Engineer: The target is a DUF4065 domain-containing protein from Acinetobacter: MAYSALQVANRIIEKGREKGLYFTQMQLLKLVYIAHGWYLAVSDAPLINNQVEAWKYGPVISDLYQVVKVFGSEQIKGDLINNPVAFSDDAETVMDFVIRNYGSFSAFKLSEITHAPNTPWSETFNQDGGWAEVITNGAIQKHYRELYKQYFN

The starting minibinder is: GISFEEMKERLPEFREIALREIKEAKEENGGLTDDEVDDLFEELYDEHFEDVGSEVDDAWSNHTPNPEEDPENGYVHDFLTGLYREVLSL

Backbone model:
């Protein structure tokens, strides 16, 4: 069973705080997306049950954005939910990996990573075909499986 | 706060600083990794916009499904994203 993007976002905030890292809503949106991609690659299952959409400036989990946009440019210091859930060991491991490898990146770098050419976003976002199209889990998985091969070779 | 027109004046100033400082740092160190450029760019950005950081961050980071509904934020976003790409390629 997949988790909500809000549950994953909250866990990422908790793990970041343990390492002295605080995130803006923009960083958090990208980190949840990246975690979902790595989880698809290594566990062959979705981490989040929310849709990912291709907006003009990158992938957006619109359900999560609606919740966290109130923080604007502020770093998120507190918890997003009152009743945290238990995550599987695989999900915990993926989120730890994502924070270790991406958690110190600026919002600028996270944005670049997620909407560069040859990403699931670029394959979905077609200026002729429209915006806000769903980026499929299949497209995301394919990309992160290729990264997995590169990262562990 | 800061007006959009004032942001438009501050952005070219930041561009000049970012290009100069990152180029000098690359020369002094025999190059920089992309992670080192990212760190330096973020540091320079935070320093330059310390007095108005929340307004510029808000203009850059506010996503809309259709940026034509908020063209001022689109301008700031495109400027800073373009500059970020430029400093990586120095």
């Amino acid at each position: 069973m997949a988790y909500s993007a809000l549950q994953v976002a909250n866990r990422i905030i908790e793990k970041g705080r343990e390492k002295g890292l605080y995130f803006t809503q923009m960083q958090l949106l990208k980190l949840v997306y990246i975690a979902h991609g790595w989880y698809l690659a290594v566990s062959d299952a979705p981490l989040i049950n929310n849709q990912v959409e291709a907006w003009k400036y990158g992938p957006v989990i619109s359900d999560l954005y609606q919740v966290v946009k109130v923080f604007g440019s502020e770093q998120i210091k507190g918890d997003l939910i009152n009743n945290p859930v238990a995550f599987s060991d695989d999900a915990e491991t993926v989120m730890d990996f994502v924070i270790r490898n991406y958690g110190s990146f600026s919002a600028f770098k996270l944005s670049e990573i997620t909407h560069a050419p040859n990403t699931p976003w670029s394959e979905t976002f077609n200026q002729d075909g429209g915006w806000a199209e769903v980026i499929t889990n299949g497209a995301i998985q394919k990309h992160y499986r290729e990264l997995y091969k590169q990262y562990f070779n | 706060g800061i007006s959009f027109e004032e942001m438009k004046e501050r952005l070219p100033e930041f561009r000049e600083i970012a290009l100069r400082e990152i180029k000098e740092a690359k020369e002094e160190n025999g190059g920089l990794t992309d992670d080192e450029v990212d760190d330096l760019f973020e540091e320079l950005y935070d320093e330059h916009f310390e007095d108005v950081g929340s307004e510029v961050d808000d203009a850059w980071s506010n996503h809309t499904p259709n940026p034509e509904e908020d063209p001022e934020n689109g301008y700031v976003h495109d400027f800073l994203t373009g500059l970020y790409r430029e400093v990586l390629s120095l």

Analyst: Every structure and outcome here is predicted, and none is measured.

Engineer: True or false: binder replacement R85K changes predicted binding very little.

Analyst: False; it deteriorates sharply. The arginine, in helix 4, rests against target E112 and forms a salt bridge with it. With lysine, no reliable binding mode emerges. The charge is conserved, so arginine's reach or its broad guanidinium group probably matters.

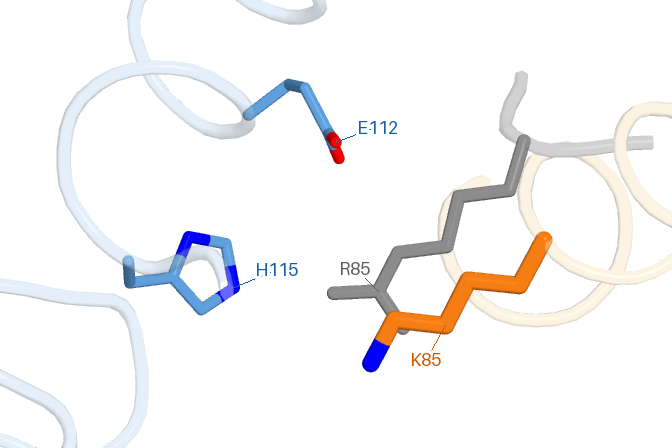
R85K, with the old side chain gray, the new one orange, and target E112 and H115 blue. In every panel, a dashed line is a polar contact in that particular model; the text goes by what most predictions agree on, which may be fewer bonds.

Engineer: Verdict on Y84M with R85F?

Analyst: Predicted to be strongly detrimental. Binder Y84 lies against target F108, K109 and E112. This variant removes both that ring and the neighboring salt bridge, leaving the binder's placement uncertain. Either loss could contribute.

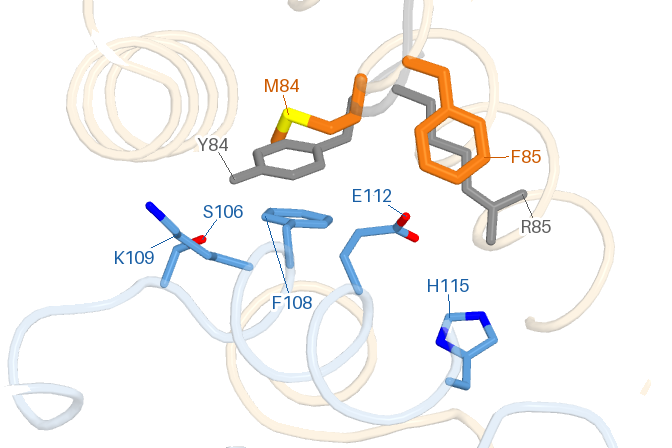
Y84M and R85F overlaid on the earlier pose, near target F108, K109 and E112.

Engineer: In what direction, if any, would F41A move binding?

Analyst: Steeply downward, by prediction. Binder F41, in helix 2, presses against target F108, and the alanine variant has no dependable pose. A methyl group is probably too small to replace that aromatic contact.

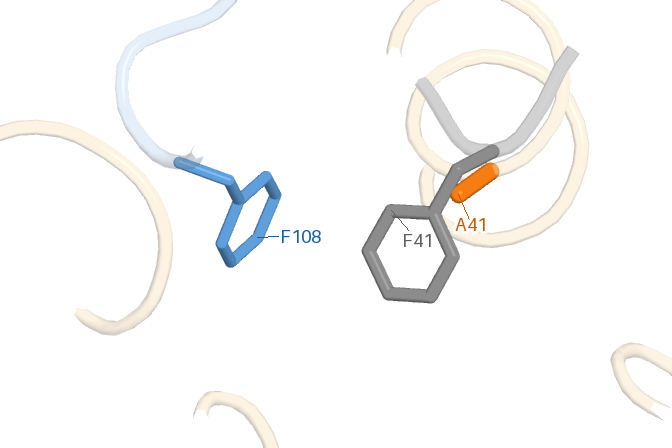
F41A overlaid on the earlier pose, with target F108.

Engineer: True or false: S54D with R85M makes little difference.

Analyst: False; modelled binding deteriorates greatly, with no clear docking arrangement. Binder S54 uses its backbone to hydrogen-bond to target S73. Methionine at 85 cannot keep the salt bridge to target E112, a plausible cause, though the aspartate may also hurt.

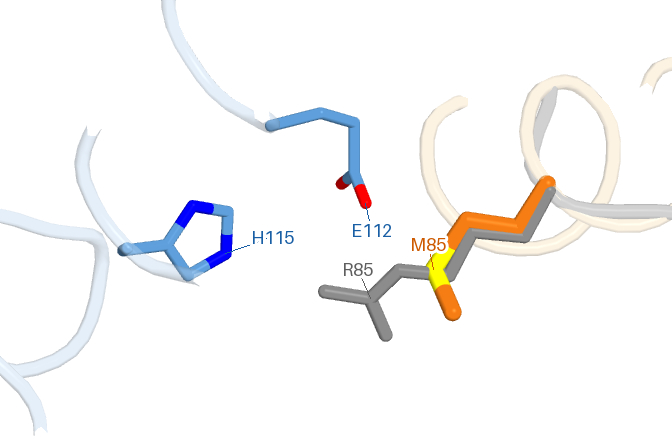
R85M overlaid on the earlier pose, with target E112 and H115.

Engineer: Verdict on D38I with F41R?

Analyst: Highly detrimental to predicted binding, and the pose becomes unreliable. Binder D38 hydrogen-bonds to the backbone and side chain of target S106 and touches target K109. Isoleucine's side chain cannot make those bonds, while arginine puts a charge where a ring meets target F108. Both seem poor matches.

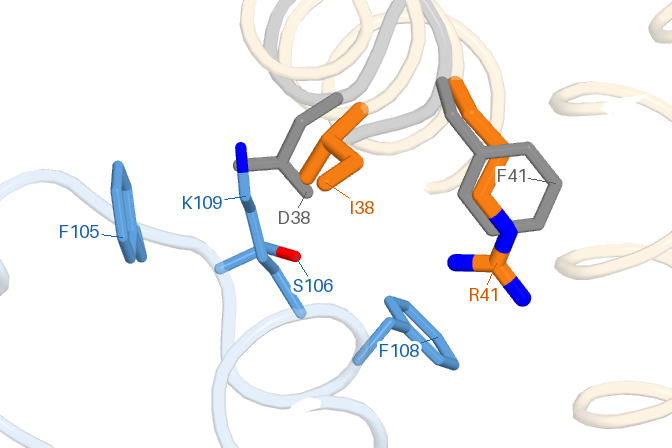
D38I and F41R overlaid on the earlier pose, near target S106, F108 and K109.

Engineer: Which way, if any, would E9K with H48Y move binding?

Analyst: Upward in the prediction, so this variant replaces the start as the incumbent. Neither position, in helices 1 and 2, holds a lasting target contact before or after. Binder P67 gains a contact with target W131, but the contacts don't reveal which replacement helps or how.

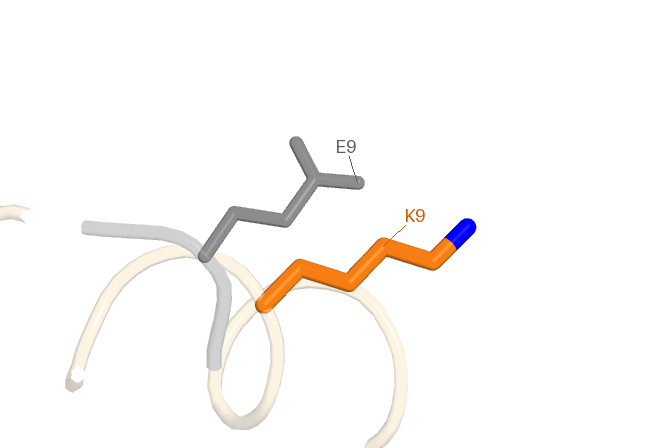
E9K, with no target residue near enough to show.

Engineer: True or false: against that incumbent, S54I with G74S changes little.

Analyst: False; computed binding falls a long way, and no trustworthy pose remains. Binder G74 only grazes target Y57. Serine adds bulk there, and branched isoleucine might disturb helix 3, but their effects cannot be separated.

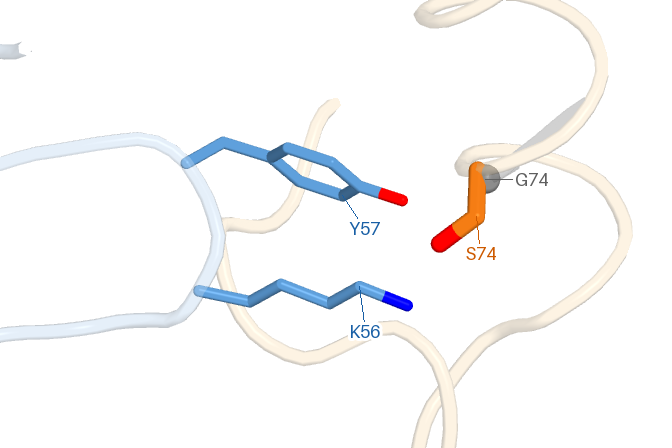
G74S overlaid on the earlier pose, with target K56 and Y57.

Engineer: Verdict on N62Y?

Analyst: Detrimental, as modelled. Neither residue at this loop position engages the target consistently, but neighboring binder S61 loses its contact with target M26. The large ring may unsettle the local structure.

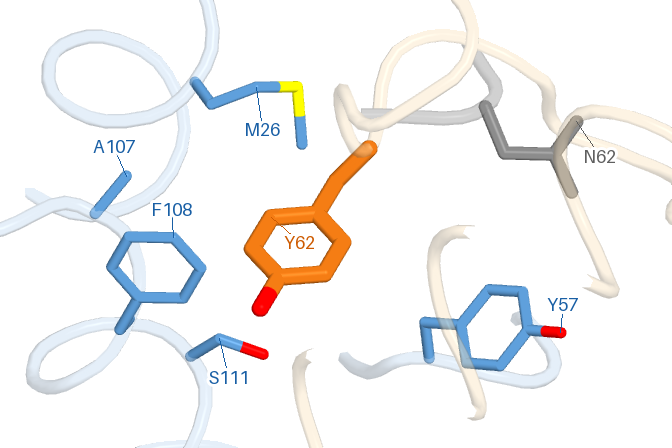
N62Y, with the old binder overlaid on the new pose, near target M26, Y57 and F108.

Engineer: Where would F41L with Y45M take binding?

Analyst: Downward, by prediction. Both original rings lean on target F108. Neither new side chain keeps a regular target contact, and the binder sits differently. Hydrophobic character alone appears insufficient here.

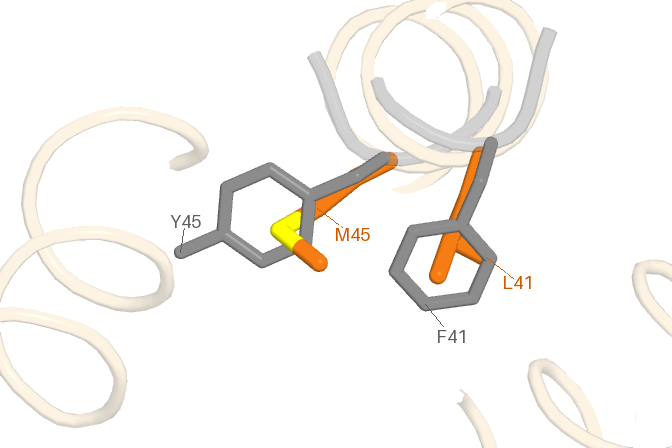
F41L and Y45M, with the old binder overlaid on the new pose and no target residue in range.

Engineer: True or false: D38S with H63P leaves binding much the same.

Analyst: False; expected binding deteriorates severely, without a credible pose. Serine may be too short to preserve the hydrogen bonds to target S106. Binder H63 touches target M26 in the incumbent, and proline could distort its loop. Either might be responsible.

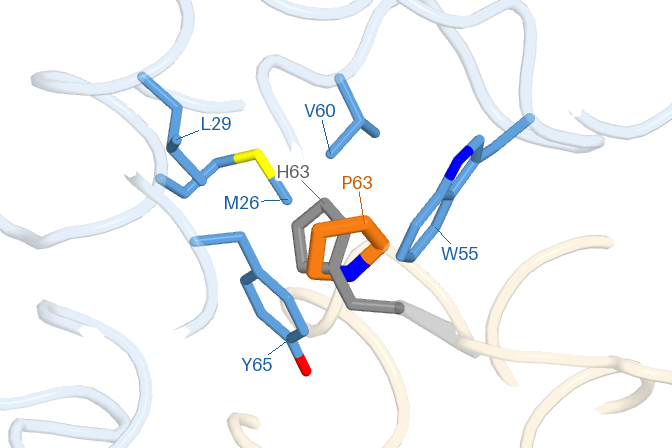
H63P, with target M26, W55 and Y65.

Engineer: Verdict on F41W with E42I?

Analyst: Neutral in the prediction, so the incumbent stays. Tryptophan keeps the contact with target F108, while isoleucine retains glutamate's contact with target S106 and also reaches F108. Binder D58 gains a hydrogen bond to the backbone of target S73, and binder S61 loses target M26. Another aromatic seems acceptable at 41, at least in this pairing.

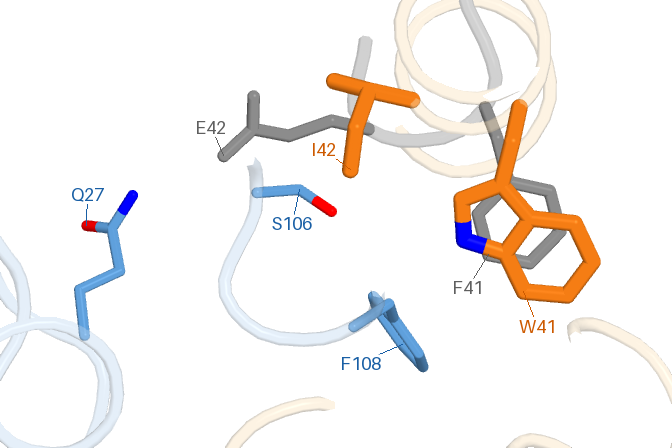
F41W and E42I, with target Q27, S106 and F108.

Engineer: In what direction, if any, would H77V with R85G move binding?

Analyst: Far downward, as computed, with the placement unresolved. Binder H77 sits against target Y57, and valine offers less reach. Glycine removes the salt bridge to target E112 and may loosen helix 4. Since changing R85 alone can be so costly, this says little about H77.

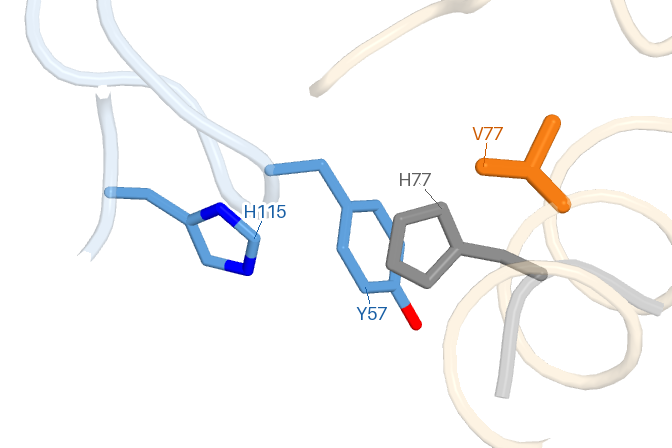
H77V, with target Y57 and H115.

Engineer: True or false: N62S with E68L has little effect.

Analyst: False; predicted binding is much poorer. Binder position 62 has no persistent target contact either way, while leucine at 68 gains one with target W131. The contacts don't explain the decline, and a new hydrophobic contact evidently guarantees nothing.

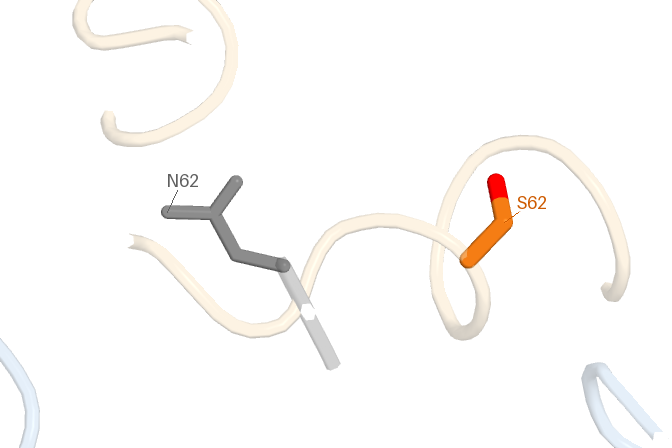
N62S, with the old binder overlaid on the new pose and no target residue nearby.

Engineer: Verdict on H63L with G74E?

Analyst: Predicted to be beneficial, and this becomes the incumbent. Where histidine touches target M26, leucine nestles against target W55 and Y65, with a backbone hydrogen bond to Y65. Glutamate at 74 adds a salt bridge to target K56 that glycine cannot make. A nonpolar side chain plausibly suits those rings, and an acid suits the lysine, but neither replacement earns sole credit.

Elsewhere, binder D78 gains packing and a hydrogen bond with target Y57, and the backbone of binder S61 bonds to target Q25. Binder D38, W60 and S61 lose packing against target S106, A107 and M26, respectively.

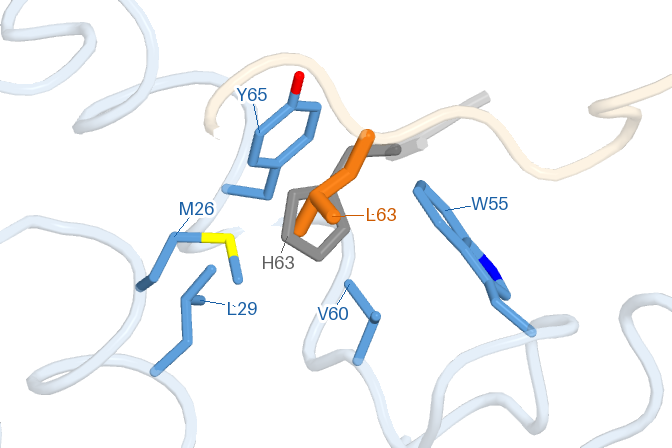
H63L, with target M26, W55 and Y65.

Engineer: Which way, if any, would T64W move binding?

Analyst: Downward, as modelled. This loop threonine just brushes target W55, and the much larger tryptophan only skims target W55 and Y65. Binder D78 also loses its packing against target Y57, suggesting that the bulk disturbs more than it adds.

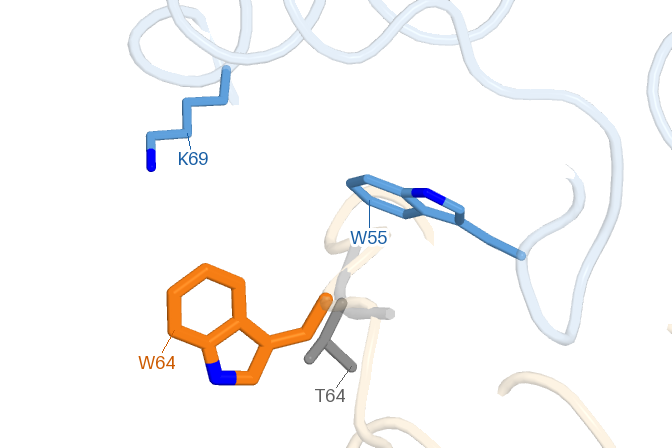
T64W, with target W55 and K69.

Engineer: True or false: F41L alone changes binding very little.

Analyst: False; predicted binding drops heavily. Leucine fails to hold target F108, and the binder shifts. Binder D38 and E42 lose their contacts with target S106, and new ones, such as binder L63 against target F108, apparently don't compensate. A ring at 41 probably helps position helix 2.

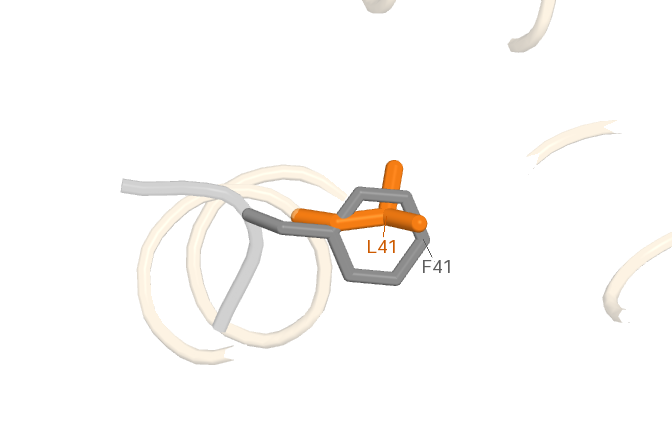
F41L, with the old binder overlaid on the new pose and no target residue close enough to show.

Engineer: Verdict on P12K?

Analyst: Beneficial in the prediction, making it the incumbent. Neither residue has a sustained target contact, so the interface offers no explanation. Removing a proline may stabilize helix 1.

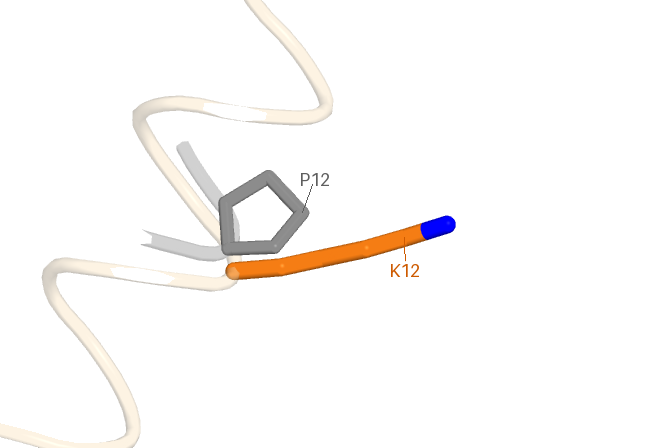
P12K, with no target residue in range.

Engineer: Which design is best overall?

Analyst: The one carrying E9K, P12K, H48Y, H63L and G74E. It is predicted to bind far better than the start, with a confidently modelled interface. Its sequence is: GISFEEMKKRLKEFREIALREIKEAKEENGGLTDDEVDDLFEELYDEYFEDVGSEVDDAWSNLTPNPEEDPENEYVHDFLTGLYREVLSL

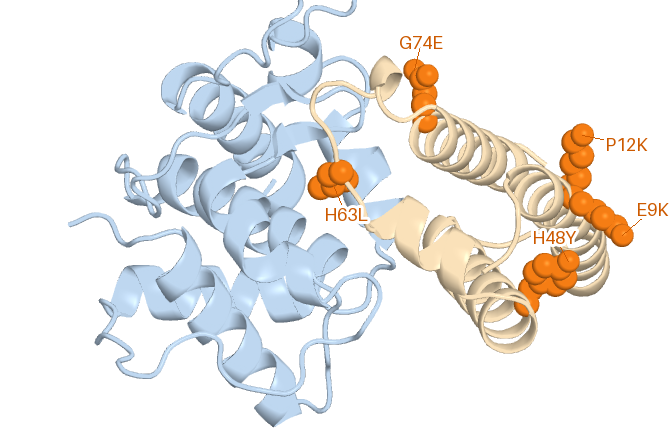
The final complex, with the target pale blue, the binder pale orange, and side chains that differ from the start as orange spheres.

Engineer: What does this target want from a binder?

Analyst: The predictions favor a largely aromatic cluster around target F108, supplied by binder F41, Y45, W60, L80 and Y84. The evidence is clearest for a ring at 41. They also favor arginine at binder 85, which pairs with target E112 and, in the final design, hydrogen-bonds to target H115. Binder acids D35 and D38 meet target K109 and S106, though neither is tested alone.

As a pair, leucine at binder 63, against target M26, W55 and Y65, and glutamate at 74, beside target K56, are favored. Binder H77 and D78 complete that patch at target Y57. Positions away from the interface can help too, as with replacing the helix 1 proline.

The predictions argue against alanine or leucine at binder 41, even a conservative lysine at 85, and bulky aromatics at loop positions 62 and 64.